# Editing a nanobody against Anabaena CcbP

The target was CcbP, a calcium-binding protein from the cyanobacterium Anabaena. The site lay across several strands and their adjoining loops, where aromatic and aliphatic side chains sat among acidic and basic ones.

Target sequence: MEIIVDAYGPEEQAIGWYCYLENNLQFPFSARYIDRRPRSGCDIVREVTVTGLAELEECEAEIYVLIDWDGDPLPVPLRKVDPFTTDEKTLEAVGDWHYWVDQGYGYT

Starting binder, a 116-residue nanobody: QVQLQESGGGLVQPGGSLRLSCAASGDIDLIVALGWYRQSPGKQRELVATISADGYPSHVYSVKGRFTISRENAKNAWYLQMNSLKPEDTGVYYCHARDYDPDSSWGQGTQVTVSS

Co-folded model of the target and the binder:
């Protein structure tokens, strides 16, 4: 796993992650979008096509991807996306991001 | 079903500010994104800004830096802060909810008039 870990703050780490993901994700790819509904507590799972990275917004530490939603792009957090492609670079890169997020690095 | 109600429109001088509000009720957990649209007289309704349920904002070029879309989670309300208003911003502003259901939801609109 090639995680950029340093003493810099969340914004600099997000830029490093964005570059890593941009270079290693092979778009488009199939995935499950997993959305936990706050009122019901149940997961809604939808099979989607991930078509690209969303632009990194100012002061944003979270990485968003674009999914095809009824013919229109919808930005969603990559942490909610679980790929089921055979592309090993994409699987590894998403897995690296999920591991990073699960460790709680760089978020406030 | 999601019901939407806009408010906050009015008459303002060029350079002024307004804040539009969109209050949502019903099946709010179904919303995946909310957008503000506007319709000027004799023109088609056009997108102004969107915000995803996770909080990712987007603004069209003509309003970027002047308008800011936001959400207040505790009130199930969305806002469009409009600064540095120009006469060409005049129109009826609508909020629109995208959801998991193919049926989309629109509010009834609020009038914004920018005039001396």

All structures and binding outcomes here were computer predictions, with nothing measured. Numbering runs sequentially along each chain and follows no antibody scheme. A script chose the edits, always on the binder, and each design was compared with the best so far, called the reference. The starting nanobody was the first reference.

## Design 1: D54E

The binder's D54, in CDR2, packed against target Y64 and P77, made a backbone hydrogen bond to Y64, and formed a salt bridge with target K80.

With D54E, predicted binding was far worse than that of the reference. Glutamate kept the P77 contact and the salt bridge but lost both links to Y64, and contacts shifted elsewhere too. The charge was unchanged, so the extra methylene probably spoiled a close fit.

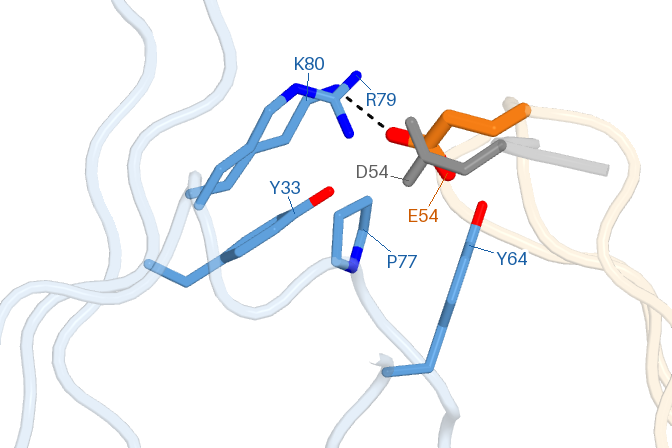
D54E near target Y64, P77 and K80, with the old side chain gray, the new one orange and target residues blue. In every panel, a dashed line is a polar contact in that particular model; a bond that most other predictions lack is treated as absent in the text.

## Design 2: Y56L

Also in CDR2, the binder's Y56 lay against target A54, E57, Y64 and P75. It hydrogen-bonded to E57 and to the backbone of target E55.

Y56L was a large predicted loss for binding, and no reliable pose emerged. Leucine is hydrophobic but has neither a flat ring nor a hydroxyl, which suggested that greasy bulk alone was insufficient here.

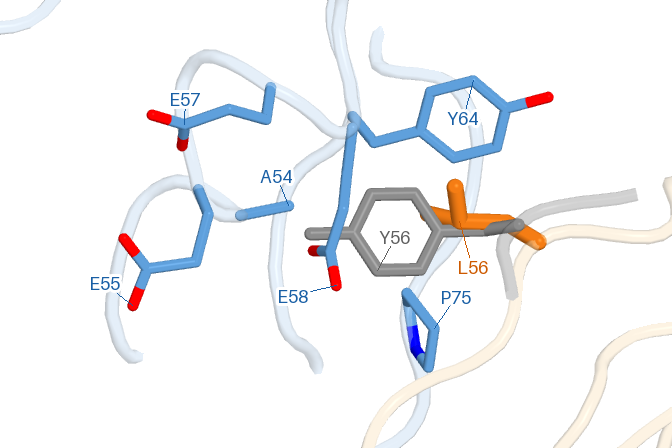
Y56L beside target A54, E55, E57, Y64 and P75.

## Design 3: Y56T/R98K

This design replaced the same tyrosine along with the binder's R98, a CDR3 residue that only grazed target W69, D72, P73 and L74.

The predicted verdict on Y56T/R98K was strongly unfavorable. The pose shifted, T56 merely brushed target Y64, and the binder's D54 lost its hold on that residue. K98 did pack on target W69 and pair with D72. Losing the tyrosine's contacts was a plausible cause, though the two edits were not separated.

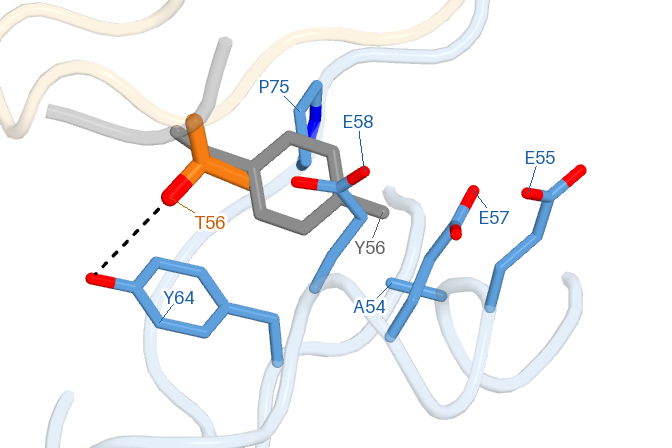
Y56T near target A54, E55, E57, Y64 and P75.

## Design 4: Y56Q

Glutamine took the place of the binder tyrosine that hydrogen-bonded to target E55 and E57.

With Y56Q applied, binding was expected to drop sharply, and the complex had no dependable pose. An amide can donate hydrogen bonds, but this flexible side chain probably could not replace the ring's packing on target Y64 and P75.

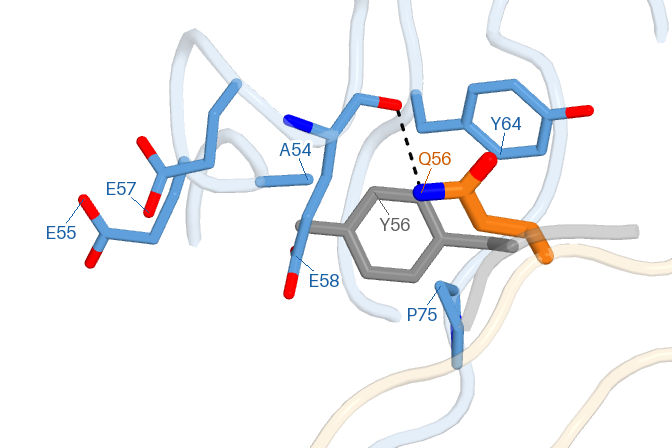
Y56Q with target E55, E57, Y64 and P75 around it.

## Design 5: Y56N

Asparagine, a shorter amide, replaced the binder's Y56 in its niche among target A54, E57, Y64 and P75.

Y56N left predicted binding far below the reference, again without a trustworthy pose. Asparagine presumably lacked both the reach and the surface of tyrosine.

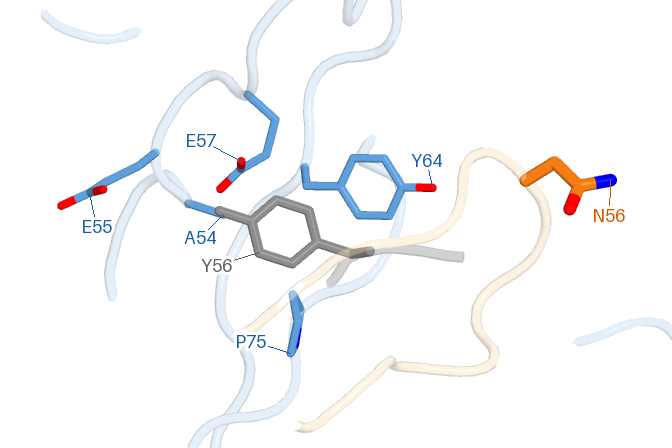
Y56N laid onto the earlier design's pose, near target A54, E55, E57, Y64 and P75.

## Design 6: L30D/A33L/P102L

In the binder's CDR1, L30 grazed target R37 and A33 grazed target L74. P102, in CDR3, had no steady contact.

Predicted binding for L30D/A33L/P102L was better than the reference's. D30 formed a salt bridge with target R37, L33 packed on L74, and L102 packed on W69 and D70. The binder's R98 also gained salt bridges to target D70 and D72, although its Y100 left W69 and its D54 now sat near the like-charged target D35. Each new side chain seemed to suit its neighbors, acid beside base and leucine beside nonpolar surface, but none could be credited alone. This became the reference.

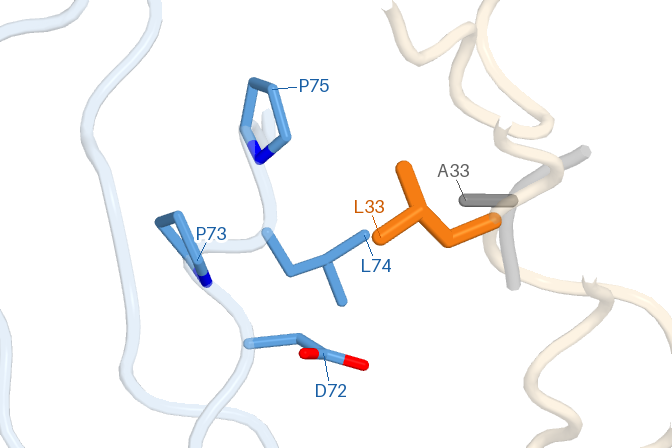
A33L beside target D72, P73, L74 and P75.

## Design 7: Y56A

In the new reference, the binder's Y56 still packed on target A54, E57, Y64 and P75 and bonded to the E55 backbone.

Y56A was computed to be a heavy loss for binding, with no convincing pose. Alanine removes both ring and hydroxyl, so the added contacts elsewhere apparently could not make up for them.

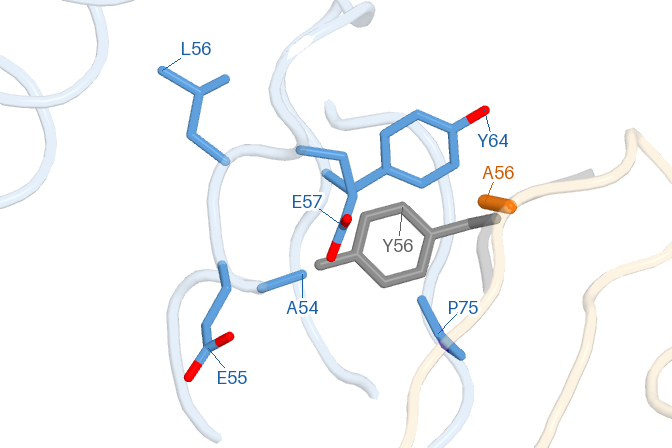
Y56A laid onto the earlier design's pose, near target A54, E55, E57, Y64 and P75.

## Design 8: D29Y

The binder's D29, in CDR1, rested against target P38 and R39. Its original salt bridge and hydrogen bond to R39 were absent in this reference.

For D29Y, the predicted verdict was favorable. Y29 packed on R39 alone, so the contacts did not readily explain the gain. An aromatic ring can lie well against arginine, and it may have served better than an unpaired carboxylate. D29Y was carried forward.

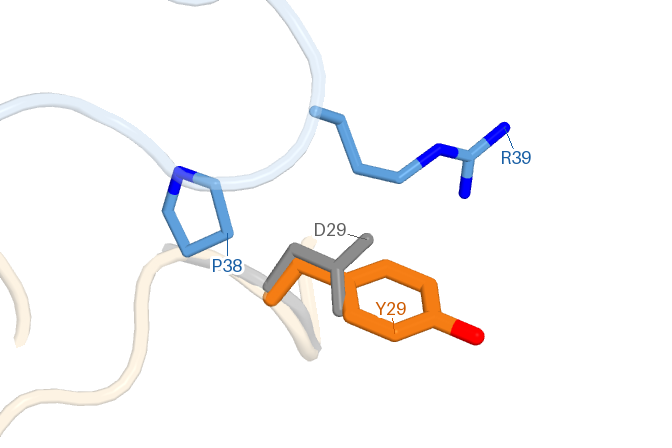
D29Y next to target P38 and R39.

## Design 9: R98G/L102N

The binder's R98 paired with target D70 and D72 and hydrogen-bonded to the W69 backbone. Its L102 packed on target R46, W69 and D70.

With R98G/L102N applied, modelled binding fell steeply. Neither new residue held a steady contact, and the binder adopted a different pose. Removing charge pairing and packing together probably released CDR3 from this patch.

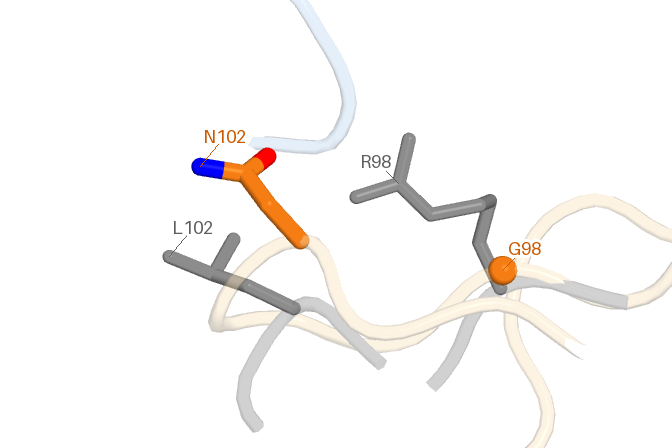
R98G/L102N with the old binder laid onto the new pose, and no target residue close enough to draw.

## Design 10: Y29D/R98K/L102F

Here the binder's Y29 started on target R39, its R98 bridged target D70 and D72, and its L102 lay on target R46, W69 and D70.

Y29D/R98K/L102F put predicted binding below the reference. D29 touched target R37 through R39 and hydrogen-bonded to R39 and S40. K98 kept the D72 salt bridge but not the one to D70, and F102 kept W69 and D70 but not R46. The binder's D101 switched from target R37 to R46. Undoing D29Y and weakening the charge pairing could both have contributed, and a richer set of contacts at one position did not ensure a better design.

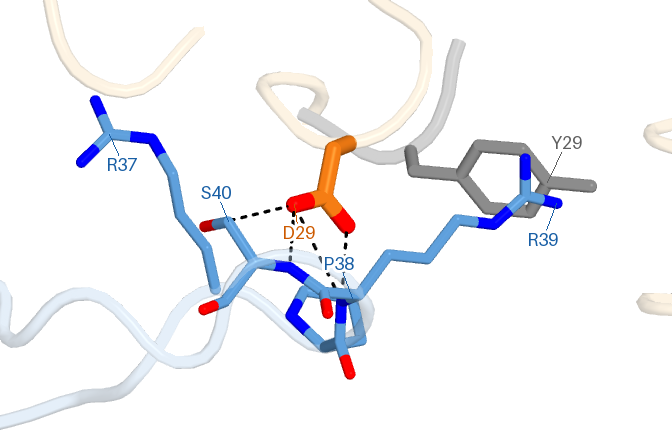
Y29D beside target R37, P38, R39 and S40.

## Design 11: R98H

This edit changed only the binder arginine that engaged target D70, D72 and the W69 backbone.

Predicted binding for R98H was far worse than the reference's, and no pose was well supported. Histidine is shorter and mostly uncharged at neutral pH, so it probably could not span two carboxylates as arginine did.

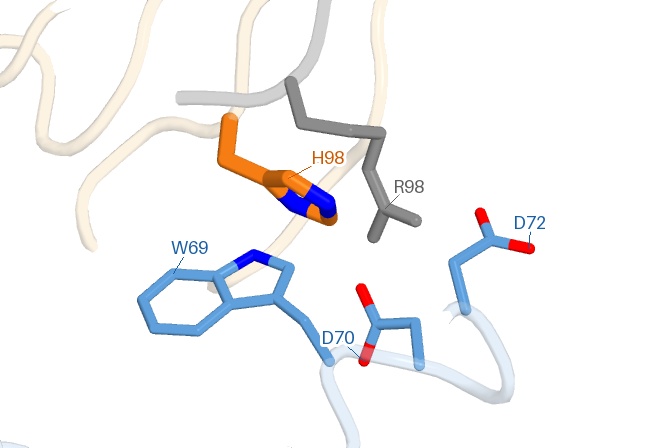
R98H near target W69, D70 and D72.

## Design 12: D54Y/L102Y

The binder's D54 held target Y64, P77 and K80 while sitting near the negative target D35. Its L102 covered target R46, W69 and D70.

D54Y/L102Y was a predicted loss for binding. Y54 hydrogen-bonded to target Y33 and D35 and packed on Y64, P77 and K80, but gave up the salt bridge and the backbone bond to Y64. Y102 touched the same residues as leucine had. The contacts pointed toward position 54, without isolating it.

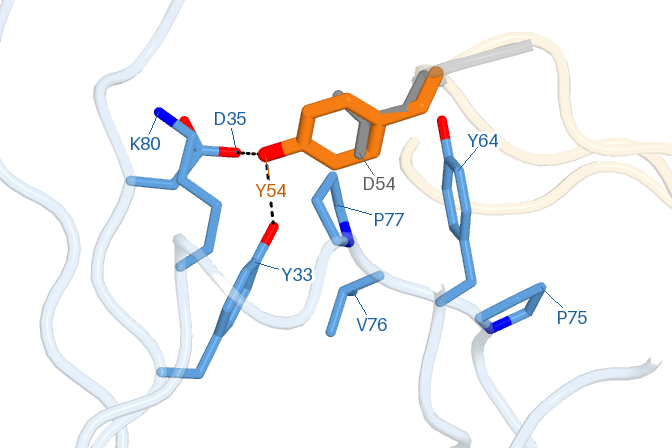
D54Y among target Y33, D35, Y64, P77 and K80.

## Design 13: P57V/D99S

The binder's P57, in CDR2, made only glancing contact with target E57. Its D99, in CDR3, formed a backbone hydrogen bond to target W69.

The computed verdict on P57V/D99S was favorable. Both contacts stayed as they were, while the binder's Y100 moved from target D35 to P38. This offered no clear explanation. Altered loop flexibility or one less negative charge near an acidic patch might have helped. Both edits joined the reference.

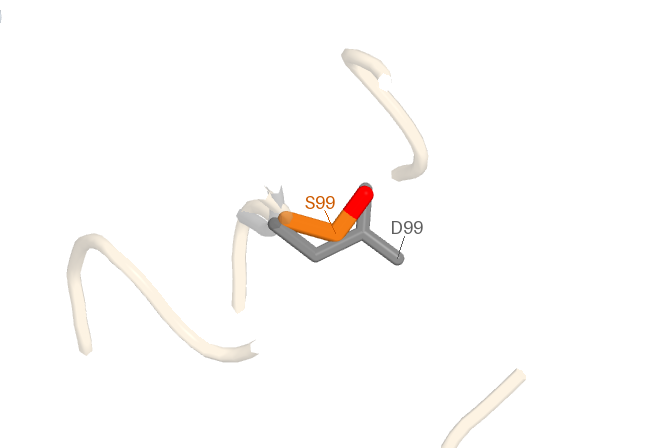
D99S, with no target residue close enough to draw.

## Design 14: D54Y

The binder's D54 still bridged to target K80, held Y64 and P77, and lay close to D35.

With D54Y applied alone, binding was predicted to go down. Y54 packed broadly, hydrogen-bonded to target Y33 and D35, and this time kept the backbone bond to Y64. The missing K80 salt bridge apparently mattered more than the added packing and the relief of charge repulsion. Together with D54E, this suggested that the position needed both negative charge and a short side chain.

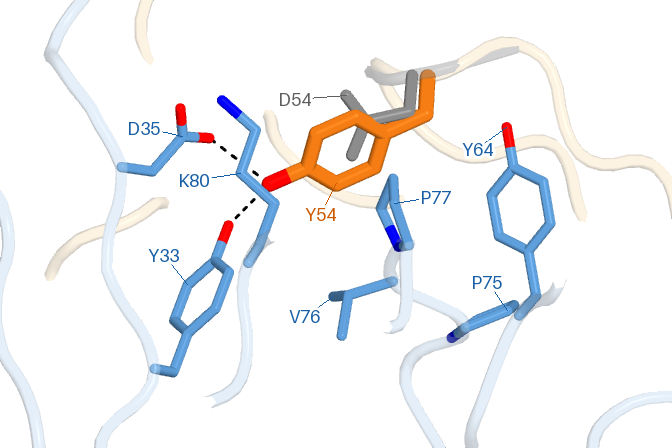
D54Y with target Y33, D35, Y64, V76, P77 and K80.

## Design 15: L33D

The binder's L33, in CDR1, packed against target L74.

L33D sent predicted binding far below the reference and left no reliable pose. Pressing a carboxylate against leucine would strip away its water without supplying a partner, a likely reason for the loss.

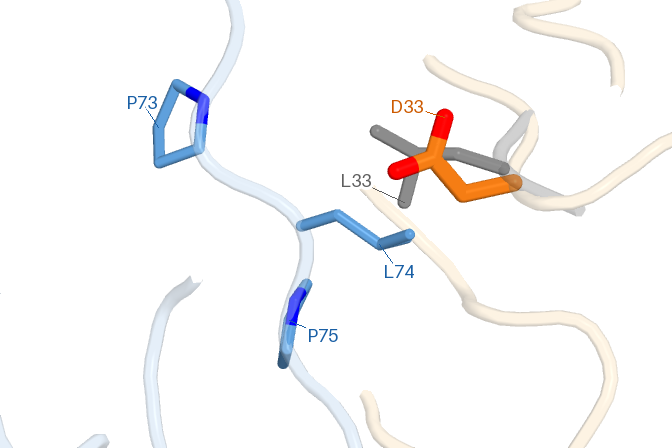
L33D laid onto the earlier design's pose, near target P73, L74 and P75.

## Design 16: Y56K/D101Y

The binder's Y56 occupied its usual niche by target E55, E57, Y64 and P75. Its D101, in CDR3, formed a salt bridge with target R37.

Modelled binding for Y56K/D101Y was much worse than the reference's. K56 touched target Y64, P75 and E58 and bonded to the E58 backbone, but formed no salt bridge despite the nearby glutamates. Y101 only skimmed target R37 and R46. The result fitted the other Y56 replacements, though the lost R37 pairing may have shared the blame.

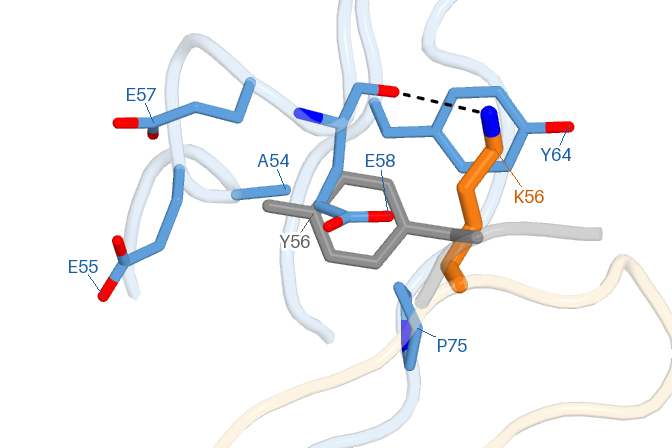
Y56K near target E55, E57, E58, Y64 and P75.

## Design 17: Y29F/D30S/D101N

The binder's Y29 lay on target R39, while its D30 and D101 both paired with target R37.

Y29F/D30S/D101N was a large expected loss for binding. F29 moved onto target S40 and made a backbone hydrogen bond to R37, which S30 hardly reached. N101 had no steady contact, and the binder's V32 and S99 lost their links to target W69. Removing both acidic partners of R37 was the likeliest cause, although no edit was tested alone.

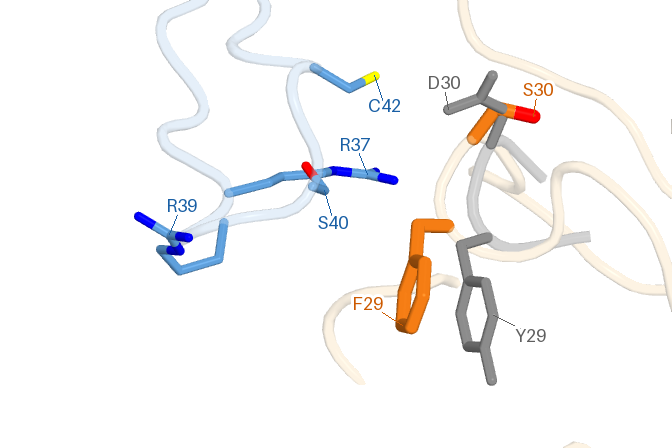
Y29F/D30S near target R37, R39, S40 and C42.

## What this target wants from a binder

The best design overall was design 13, carrying D29Y/L30D/A33L/P57V/D99S/P102L. Its predicted binding was far better than the starting nanobody's, and its interface was modelled with confidence.

Final sequence: QVQLQESGGGLVQPGGSLRLSCAASGDIYDIVLLGWYRQSPGKQRELVATISADGYVSHVYSVKGRFTISRENAKNAWYLQMNSLKPEDTGVYYCHARSYDLDSSWGQGTQVTVSS

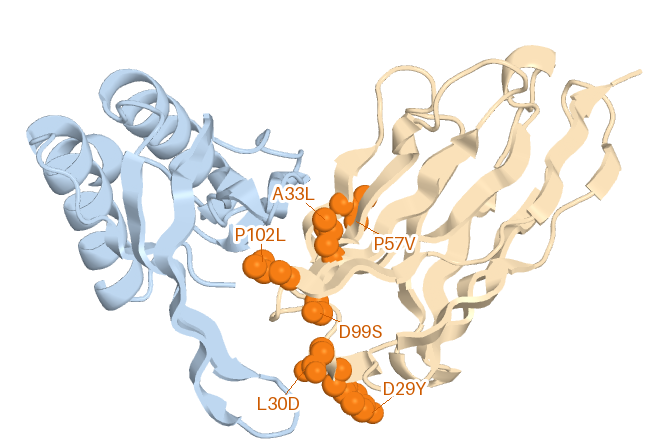
The final complex, with the target pale blue, the binder pale orange and side chains that differ from the start as orange spheres.

In CDR2, the predictions favored tyrosine at binder position 56, packed on target Y64 and P75 and bonded to the E55 backbone. Every design that replaced it fared far worse, though no other aromatic was tried. At binder position 54 they favored aspartate, short enough to sit on target Y64 while pairing with K80.

In CDR3, they favored arginine at binder position 98, spanning target D70 and D72. In CDR1, they favored tyrosine at 29 against target R39, and a nonpolar residue at 33 against target L74. Aspartates at binder positions 30 and 101 facing target R37, leucine at 102 on target W69, and the V57/S99 pair were supported only through combined edits. The binder's V32, Y100 and framework K64 also made contacts but were never varied.

The predictions argued against removing the binder's Y56, enlarging its D54, shortening or neutralizing its R98, placing an acid against target L74, or leaving target R37 without an acidic partner.